User: The target is a pyridoxamine 5'-phosphate oxidase putative domain-containing protein from Enterococcus.

Target sequence: MNTYETMHKLIQISQTFLISTIDVRGFPTTIVVSPPLQRDGIQMMTFYLNGNGESVENIIRDGKGSVCCYREKSYQSLSLKGKFSIRPFSEEDRALLNQYQLKLDHEEPVTVVFETMIAKVHAEGRTVNLVL

Starting antibody Fv, numbered sequentially along each chain: VH: DVQLQESGPSLVKPSQTLSLTCSVTGDSVTRNSWSWIRKFPGNRLEYMGYVTSKGDTLYNPSLKSRISITRDTSKNQYYLDLNSVTTEDTATYYCANLTLKYWGQGTLVTVSA VL: DIVLTQSPATLSVTPGNSVSLSCRASQSVLYNLHWYQQKSHESPRLLIKFATTRISGIPSRFSGSGSGTDFTLSINSVETEDFGMYFCQQRHLGSYTFGGGTKLEIK

Folding the sequences together gives this model.
Amino acid sequence: MNTYETMHKLIQISQTFLISTIDVRGFPTTIVVSPPLQRDGIQMMTFYLNGNGESVENIIRDGKGSVCCYREKSYQSLSLKGKFSIRPFSEEDRALLNQYQLKLDHEEPVTVVFETMIAKVHAEGRTVNLVL
Amino acid sequence: DVQLQESGPSLVKPSQTLSLTCSVTGDSVTRNSWSWIRKFPGNRLEYMGYVTSKGDTLYNPSLKSRISITRDTSKNQYYLDLNSVTTEDTATYYCANLTLKYWGQGTLVTVSA
Amino acid sequence: DIVLTQSPATLSVTPGNSVSLSCRASQSVLYNLHWYQQKSHESPRLLIKFATTRISGIPSRFSGSGSGTDFTLSINSVETEDFGMYFCQQRHLGSYTFGGGTKLEIK
Repeated sequence: MNTYETMHKLIQISQTFLISTIDVRGFPTTIVVSPPLQRDGIQMMTFYLNGNGESVENIIRDGKGSVCCYREKSYQSLSLKGKFSIRPFSEEDRALLNQYQLKLDHEEPVTVVFETMIAKVHAEGRTVNLVL
Repeated sequence: DVQLQESGPSLVKPSQTLSLTCSVTGDSVTRNSWSWIRKFPGNRLEYMGYVTSKGDTLYNPSLKSRISITRDTSKNQYYLDLNSVTTEDTATYYCANLTLKYWGQGTLVTVSA
Repeated sequence: DIVLTQSPATLSVTPGNSVSLSCRASQSVLYNLHWYQQKSHESPRLLIKFATTRISGIPSRFSGSGSGTDFTLSINSVETEDFGMYFCQQRHLGSYTFGGGTKLEIK
């Protein structure tokens, strides 16, 4: 399985993702989120977030950040560095929510878009960095 | 139900420090981020800065050397201090939450000799 | 700083007619543009967040559109309670600015 196939599969099977944003002091703020609503490979993905949260505040101030997921059983991990941005939560986005996300029912939902610049994958005891 | 109320002097002399208090009810000052905004004569609004739930601050660069935003968690209040005021600081001052959804009623501060 | 230019400065309208208010940013703010109403002797009221998302409790005759540098607030069938000042506001990349406002008044 090539590096891209490994990354795609890891994203596909992951039930939780970690996203990190930059706070006022320049430290990372990391939160656990549901899988992406949509994605284009590893290049772009969207997330359902609460617009009142600290991570959204951070993204508006500085869009630099990361997305991470992993699989313990296979000792695989993926770390993406890139840029976050905010867009309005649409009816198309709402139609993609799963049952858990529907129960969250964020009072002020937003769609967070992540565009990958660098991917780092660890698999089979090796680490590979890819620039997109 | 979140409510904000400004308090402080209505008249301040030039070169003094303008000090205002915002009293928060219906929420904790440590749970959210809180802002100060002012409206000049002529309806021009200026965002002054905010304090985060963790106590960090971000200020409008035009005010950076003169502004301080602090809080007192025991009183559930946060404060604006604006140093070395001039007549050009005459404005209605508002406190608000970070997303500017909840606003105080505003307090007019006049800077004159 | 990112300058927001609102036009027109004053807009006279007969109740029942529809209007559009413009806000132009000096550089892209993506969707980070918000609209406020301020009536005489009141505090500003948030109408639209992130360019297009109407706040709960705001009448459906209010709508926002645009992204990047050009934004519009539309009021379909203006009511007498809608007269007052309208401001756009942005918070992109640590820049926090308001537009100069548009006064909506009865014709």

Advisor: All structures and binding effects here are predictions from modelled interfaces, not measurements.

User: What happens with heavy Leu58 to Arg, light Tyr31 to Asn and light Leu93 to Ile?

Advisor: Heavy Leu58 rests against target Arg61, light Tyr31 lies on target Arg87 and Pro88, and light Leu93 hydrogen-bonds to target Ile60, backbone to backbone. The variant is predicted to be very harmful, with no reliable binding pose. Placing arginine beside target Arg61 may cause repulsion, though any of the substitutions could be responsible.

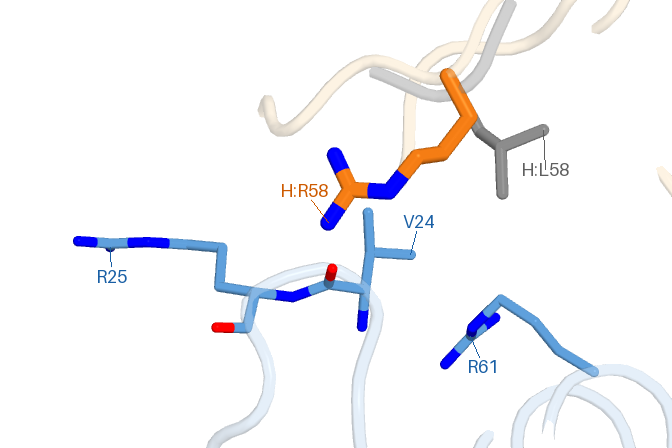
Heavy Leu58 to Arg, overlaid on the starting pose near target Val24, Arg25 and Arg61, with the old side chain gray, the new one orange and target residues blue. Each close-up shows one of several predicted models, with close polar atoms joined by dashes; the text follows the consensus of the predictions, so the two can differ.

User: What about light Lys49 to Arg?

Advisor: This framework lysine packs against target Glu108 and forms a salt bridge with it. The substitution is expected to help, and the variant becomes the parent sequence. Arginine keeps both interactions and hydrogen-bonds to target Asn52 and the Gly51 backbone, while light Arg91 gains a salt bridge to target Glu57. Reaching across to another target loop probably contributes.

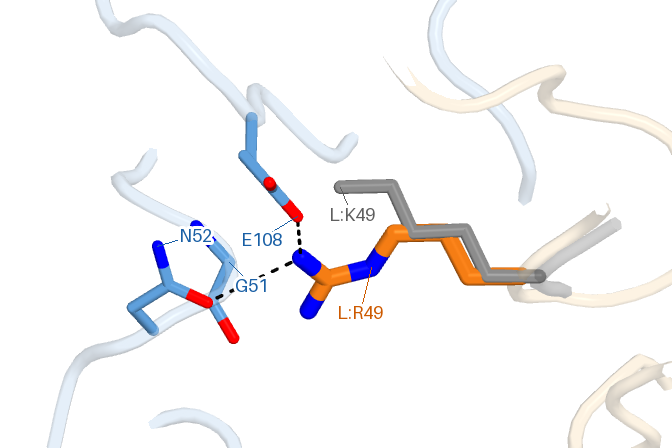
Light Lys49 to Arg with target Gly51, Asn52 and Glu108.

User: And heavy Thr99 to Ala, light Asn32 to Ala and light Arg91 to Tyr?

Advisor: Heavy Thr99 grazes target Asn52. Light Asn32 and Arg91 both pack against target Ile60, and the arginine also pairs with target Glu57. This combination is predicted to be harmful. Light Tyr91 still meets Ile60 but cannot form the salt bridge, and light Ala32 loses steady contact. Those losses may add up, despite a new hydrogen bond from heavy Ser33 to Glu57.

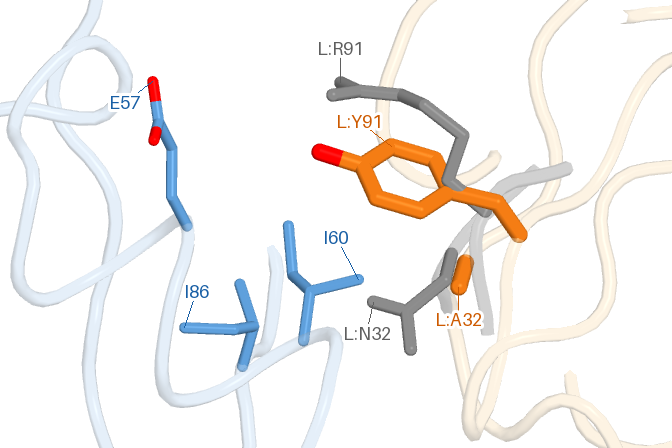
Light Arg91 to Tyr and Asn32 to Ala with target Glu57, Ile60 and Ile86.

User: Does heavy Arg31 to Lys matter?

Advisor: This CDR-H1 arginine has no lasting target contact. The swap is predicted to be harmless but no improvement, so the parent sequence stays. Lysine keeps the charge and likewise makes no steady contact. Elsewhere, light Arg49 gains hydrogen bonds to the backbone of target Glu108 and Pro109, while light Arg91 loses its salt bridge.

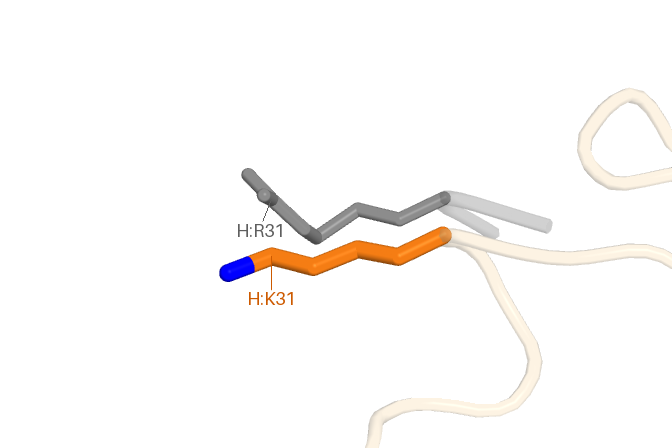
Heavy Arg31 to Lys, with no target residue close enough to draw.

User: How does light Thr52 to Glu fare?

Advisor: The threonine, in CDR-L2, only brushes target Pro88. Replacing it is expected to hurt. Glutamate packs more fully against the proline, so the contacts alone don't explain this. Perhaps its charge is poorly accommodated against a nonpolar ring.

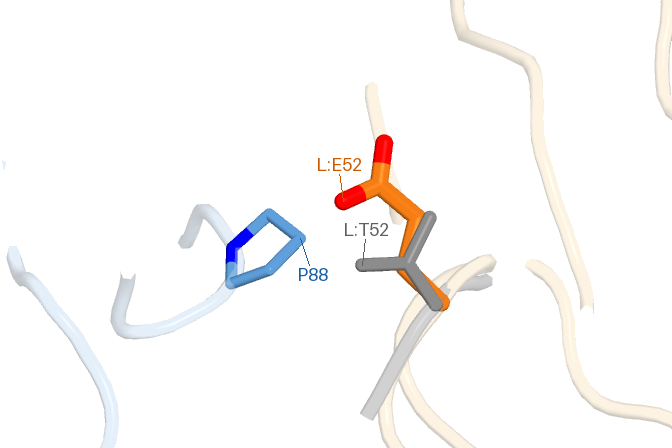
Light Thr52 to Glu with target Pro88.

User: What about light Leu30 to Val, Ser56 to Glu and Leu93 to Ile?

Advisor: Light Leu30 and Ser56 skim target Ser85 and Glu107 respectively, and light Leu93 makes the backbone bond to target Ile60. A large loss is predicted, making this harmful, and no dependable pose emerges. The new glutamate might repel Glu107, or isoleucine's branching near the backbone might disturb that bond.

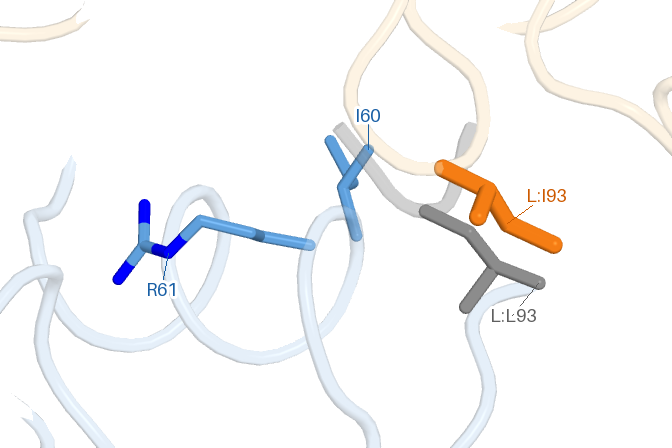
Light Leu93 to Ile with target Ile60 and Arg61.

User: Suppose heavy Tyr50 goes to Phe, heavy Thr52 to Ile and light Leu30 to His?

Advisor: Both heavy residues lean on target Val24, with Tyr50 also hydrogen-bonding to target Arg61, while light Leu30 grazes target Ser85. These are expected to hurt badly, leaving the pose uncertain. Phenylalanine lacks the hydroxyl for the Arg61 bond, a plausible but unisolated cause.

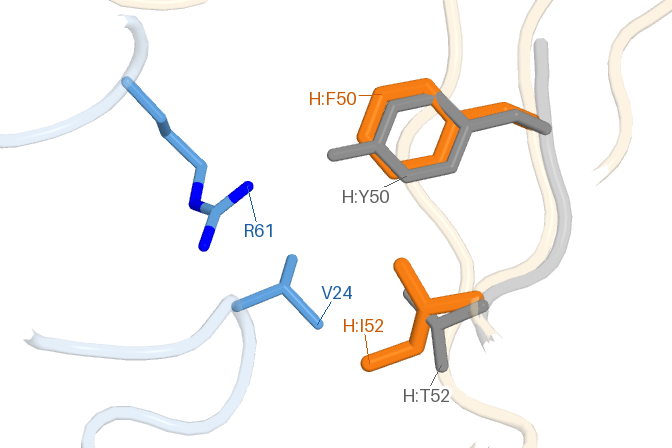
Heavy Tyr50 to Phe and Thr52 to Ile with target Val24 and Arg61.

User: And light Tyr31 to Gln, Phe50 to Tyr and Tyr96 to Phe?

Advisor: Light Tyr31 covers target Arg87 and Pro88, light Phe50 sits against target Ile60, Ile86 and Val110, and light Tyr96 brushes target Glu57. The set is predicted to be strongly harmful. Light Gln31 retains only Pro88, light Tyr50 trades Ile60 for Pro88, and light Phe96 just reaches Ile60. The smaller glutamine and a hydroxyl on this hydrophobic patch may both weaken the packing.

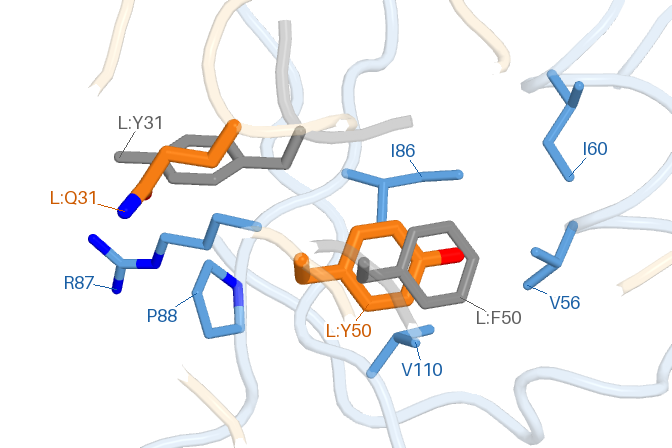
Light Phe50 to Tyr and Tyr31 to Gln with target Ile60, Ile86, Arg87, Pro88 and Val110.

User: What comes of light Arg49 to Glu, Phe50 to Ile and Arg91 to Leu?

Advisor: Light Arg49 links target Gly51, Asn52 and Glu108, light Phe50 occupies the hydrophobic patch, and light Arg91 engages target Glu57 and Ile60. This is expected to hurt severely, and the model finds no convincing pose. Likely contributors are an acid facing Glu108, a lost aromatic ring and less positive charge near Glu57.

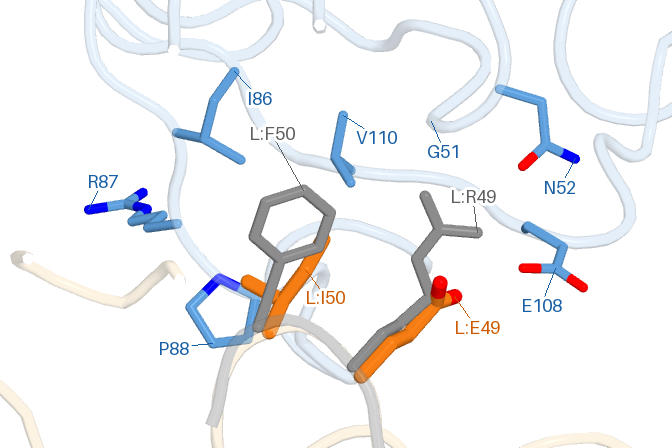
Light Phe50 to Ile and Arg49 to Glu, overlaid on the parent pose near target Gly51, Asn52, Ile86, Glu108 and Val110.

User: How about heavy Ser53 to Tyr, light Arg49 to Lys and light Thr53 to Val?

Advisor: Heavy Ser53 has no steady partner, light Arg49 spans target Gly51, Asn52 and Glu108, and light Thr53 skims target Pro88 and Phe89. Together they are predicted to be very harmful, with no settled pose. Lysine is compatible with the starting pose, so the rigid tyrosine or the loss of threonine's hydroxyl may add to the cost of reverting.

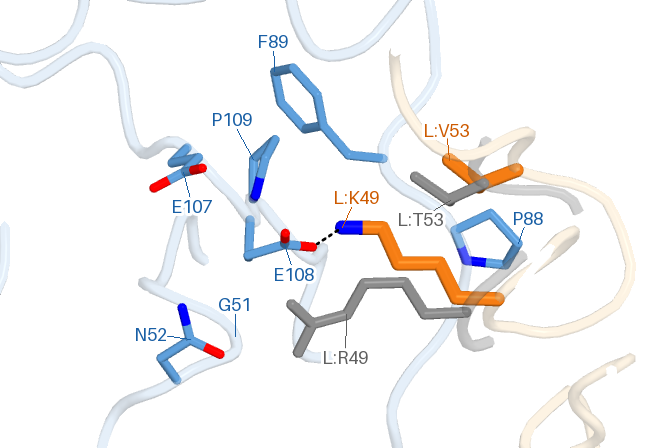
Light Arg49 to Lys and Thr53 to Val with target Gly51, Asn52, Pro88, Phe89 and Glu108.

User: And light Arg49 to Phe alone?

Advisor: The arginine supplies hydrogen bonds to target Gly51 and Asn52 and the salt bridge to target Glu108. Its replacement is predicted to be harmless, with no clear gain, so the parent sequence keeps arginine. Phenylalanine packs against Gly51 and Glu108, and light Phe50 picks up target Val56. Packing apparently can substitute for the polar bonds here.

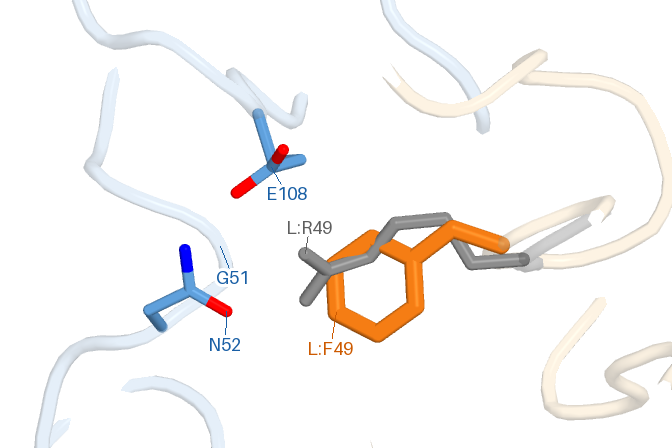
Light Arg49 to Phe with target Gly51, Asn52 and Glu108.

User: What about heavy Thr52 to Tyr, light Leu30 to Gln and light Gly94 to Trp?

Advisor: Heavy Thr52 contacts target Val24, while light Leu30 and Gly94 lightly touch target Ser85 and Arg61 respectively. The variant is expected to hurt greatly, and its pose is unresolved. Large rings in place of threonine and glycine may crowd the interface.

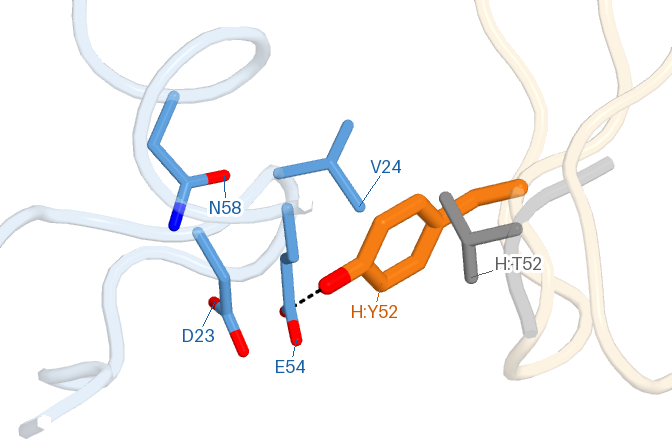
Heavy Thr52 to Tyr with target Asp23, Val24, Glu54 and Asn58.

User: And heavy Val29 to Ile, heavy Ser53 to Arg and light Ile55 to Leu?

Advisor: Neither heavy residue holds a target contact, and light Ile55 grazes target Glu108. These are predicted to be helpful, and all enter the parent sequence. Heavy Arg53 forms a salt bridge with target Glu57, packs against Glu54 and hydrogen-bonds to the Asn52 backbone. Heavy Ser33 also bonds to Glu57, while light Arg91 lets go of it. The other substitutions add no contacts, so arginine's fit to this acidic surface is the likeliest explanation, though it is not tested alone.

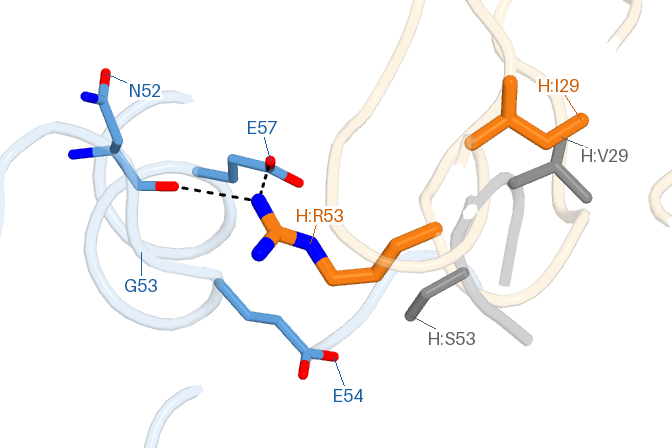
Heavy Ser53 to Arg and Val29 to Ile with target Asn52, Gly53, Glu54 and Glu57.

User: What about heavy Leu98 to Arg, light Leu30 to Glu and light His92 to Phe?

Advisor: Heavy Leu98, in CDR-H3, lies against target Glu57, while light Leu30 and His92 brush target Ser85 and Ile60 respectively. The combination is expected to help and is carried forward. Heavy Arg98 keeps the packing, adds a salt bridge to Glu57 and hydrogen-bonds to the target Gly51 backbone. Heavy Asn32 gains a bond to target Asn52, although heavy Lys101 loses target Glu108. The light substitutions remain peripheral, so charge pairing with Glu57 plausibly drives the gain, without being isolated.

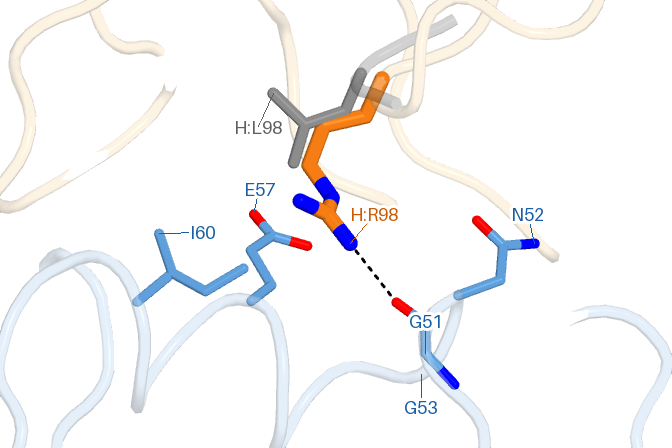
Heavy Leu98 to Arg with target Gly51, Asn52, Gly53, Glu57 and Ile60.

User: Which design is best overall?

Advisor: That variant, which is predicted to bind far better than the start. It carries heavy Ile29, Arg53 and Arg98 with light Glu30, Arg49, Leu55 and Phe92.

Final sequence: VH: DVQLQESGPSLVKPSQTLSLTCSVTGDSITRNSWSWIRKFPGNRLEYMGYVTRKGDTLYNPSLKSRISITRDTSKNQYYLDLNSVTTEDTATYYCANRTLKYWGQGTLVTVSA VL: DIVLTQSPATLSVTPGNSVSLSCRASQSVEYNLHWYQQKSHESPRLLIRFATTRLSGIPSRFSGSGSGTDFTLSINSVETEDFGMYFCQQRFLGSYTFGGGTKLEIK

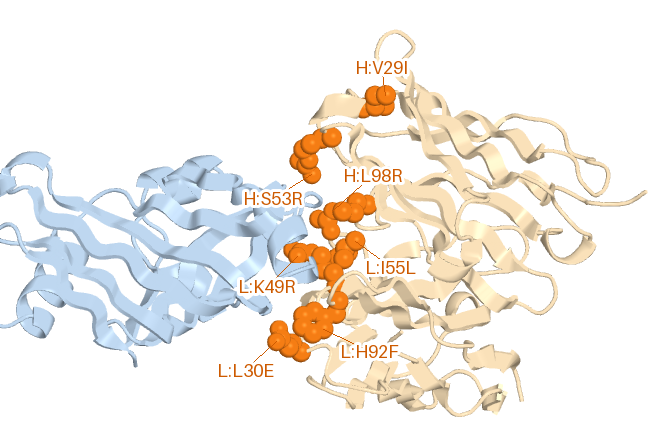
The final complex, with the target pale blue, the binder pale orange and side chains that differ from the start as orange spheres.

User: What does this target want from a binder?

Advisor: The predictions favor long, positive side chains at heavy 53, 54 and 98, facing target Asp23, Glu54 and Glu57, with hydrogen bonds into the target's Gly51–Asn52 loop. Heavy Asp56 complements target Arg25, and heavy Tyr50 offers its hydroxyl to target Glu57 and Arg61. Heavy Thr99, Lys101 and Tyr102 provide polar partners for target Glu107 and Glu108.

On the light chain, they favor Phe50 on target Ile60, Ile86 and Val110, Tyr31 over target Arg87 and Pro88, and Leu93 with its backbone bond to Ile60. Light 49 suits a large residue against Glu108, either arginine or phenylalanine.

They disfavor glutamate at light 52. More tentatively, since the evidence comes from combined substitutions, they argue against like charges facing each other, bulky residues at heavy 52 or light 94, isoleucine at light 93, and replacing the contacting aromatics.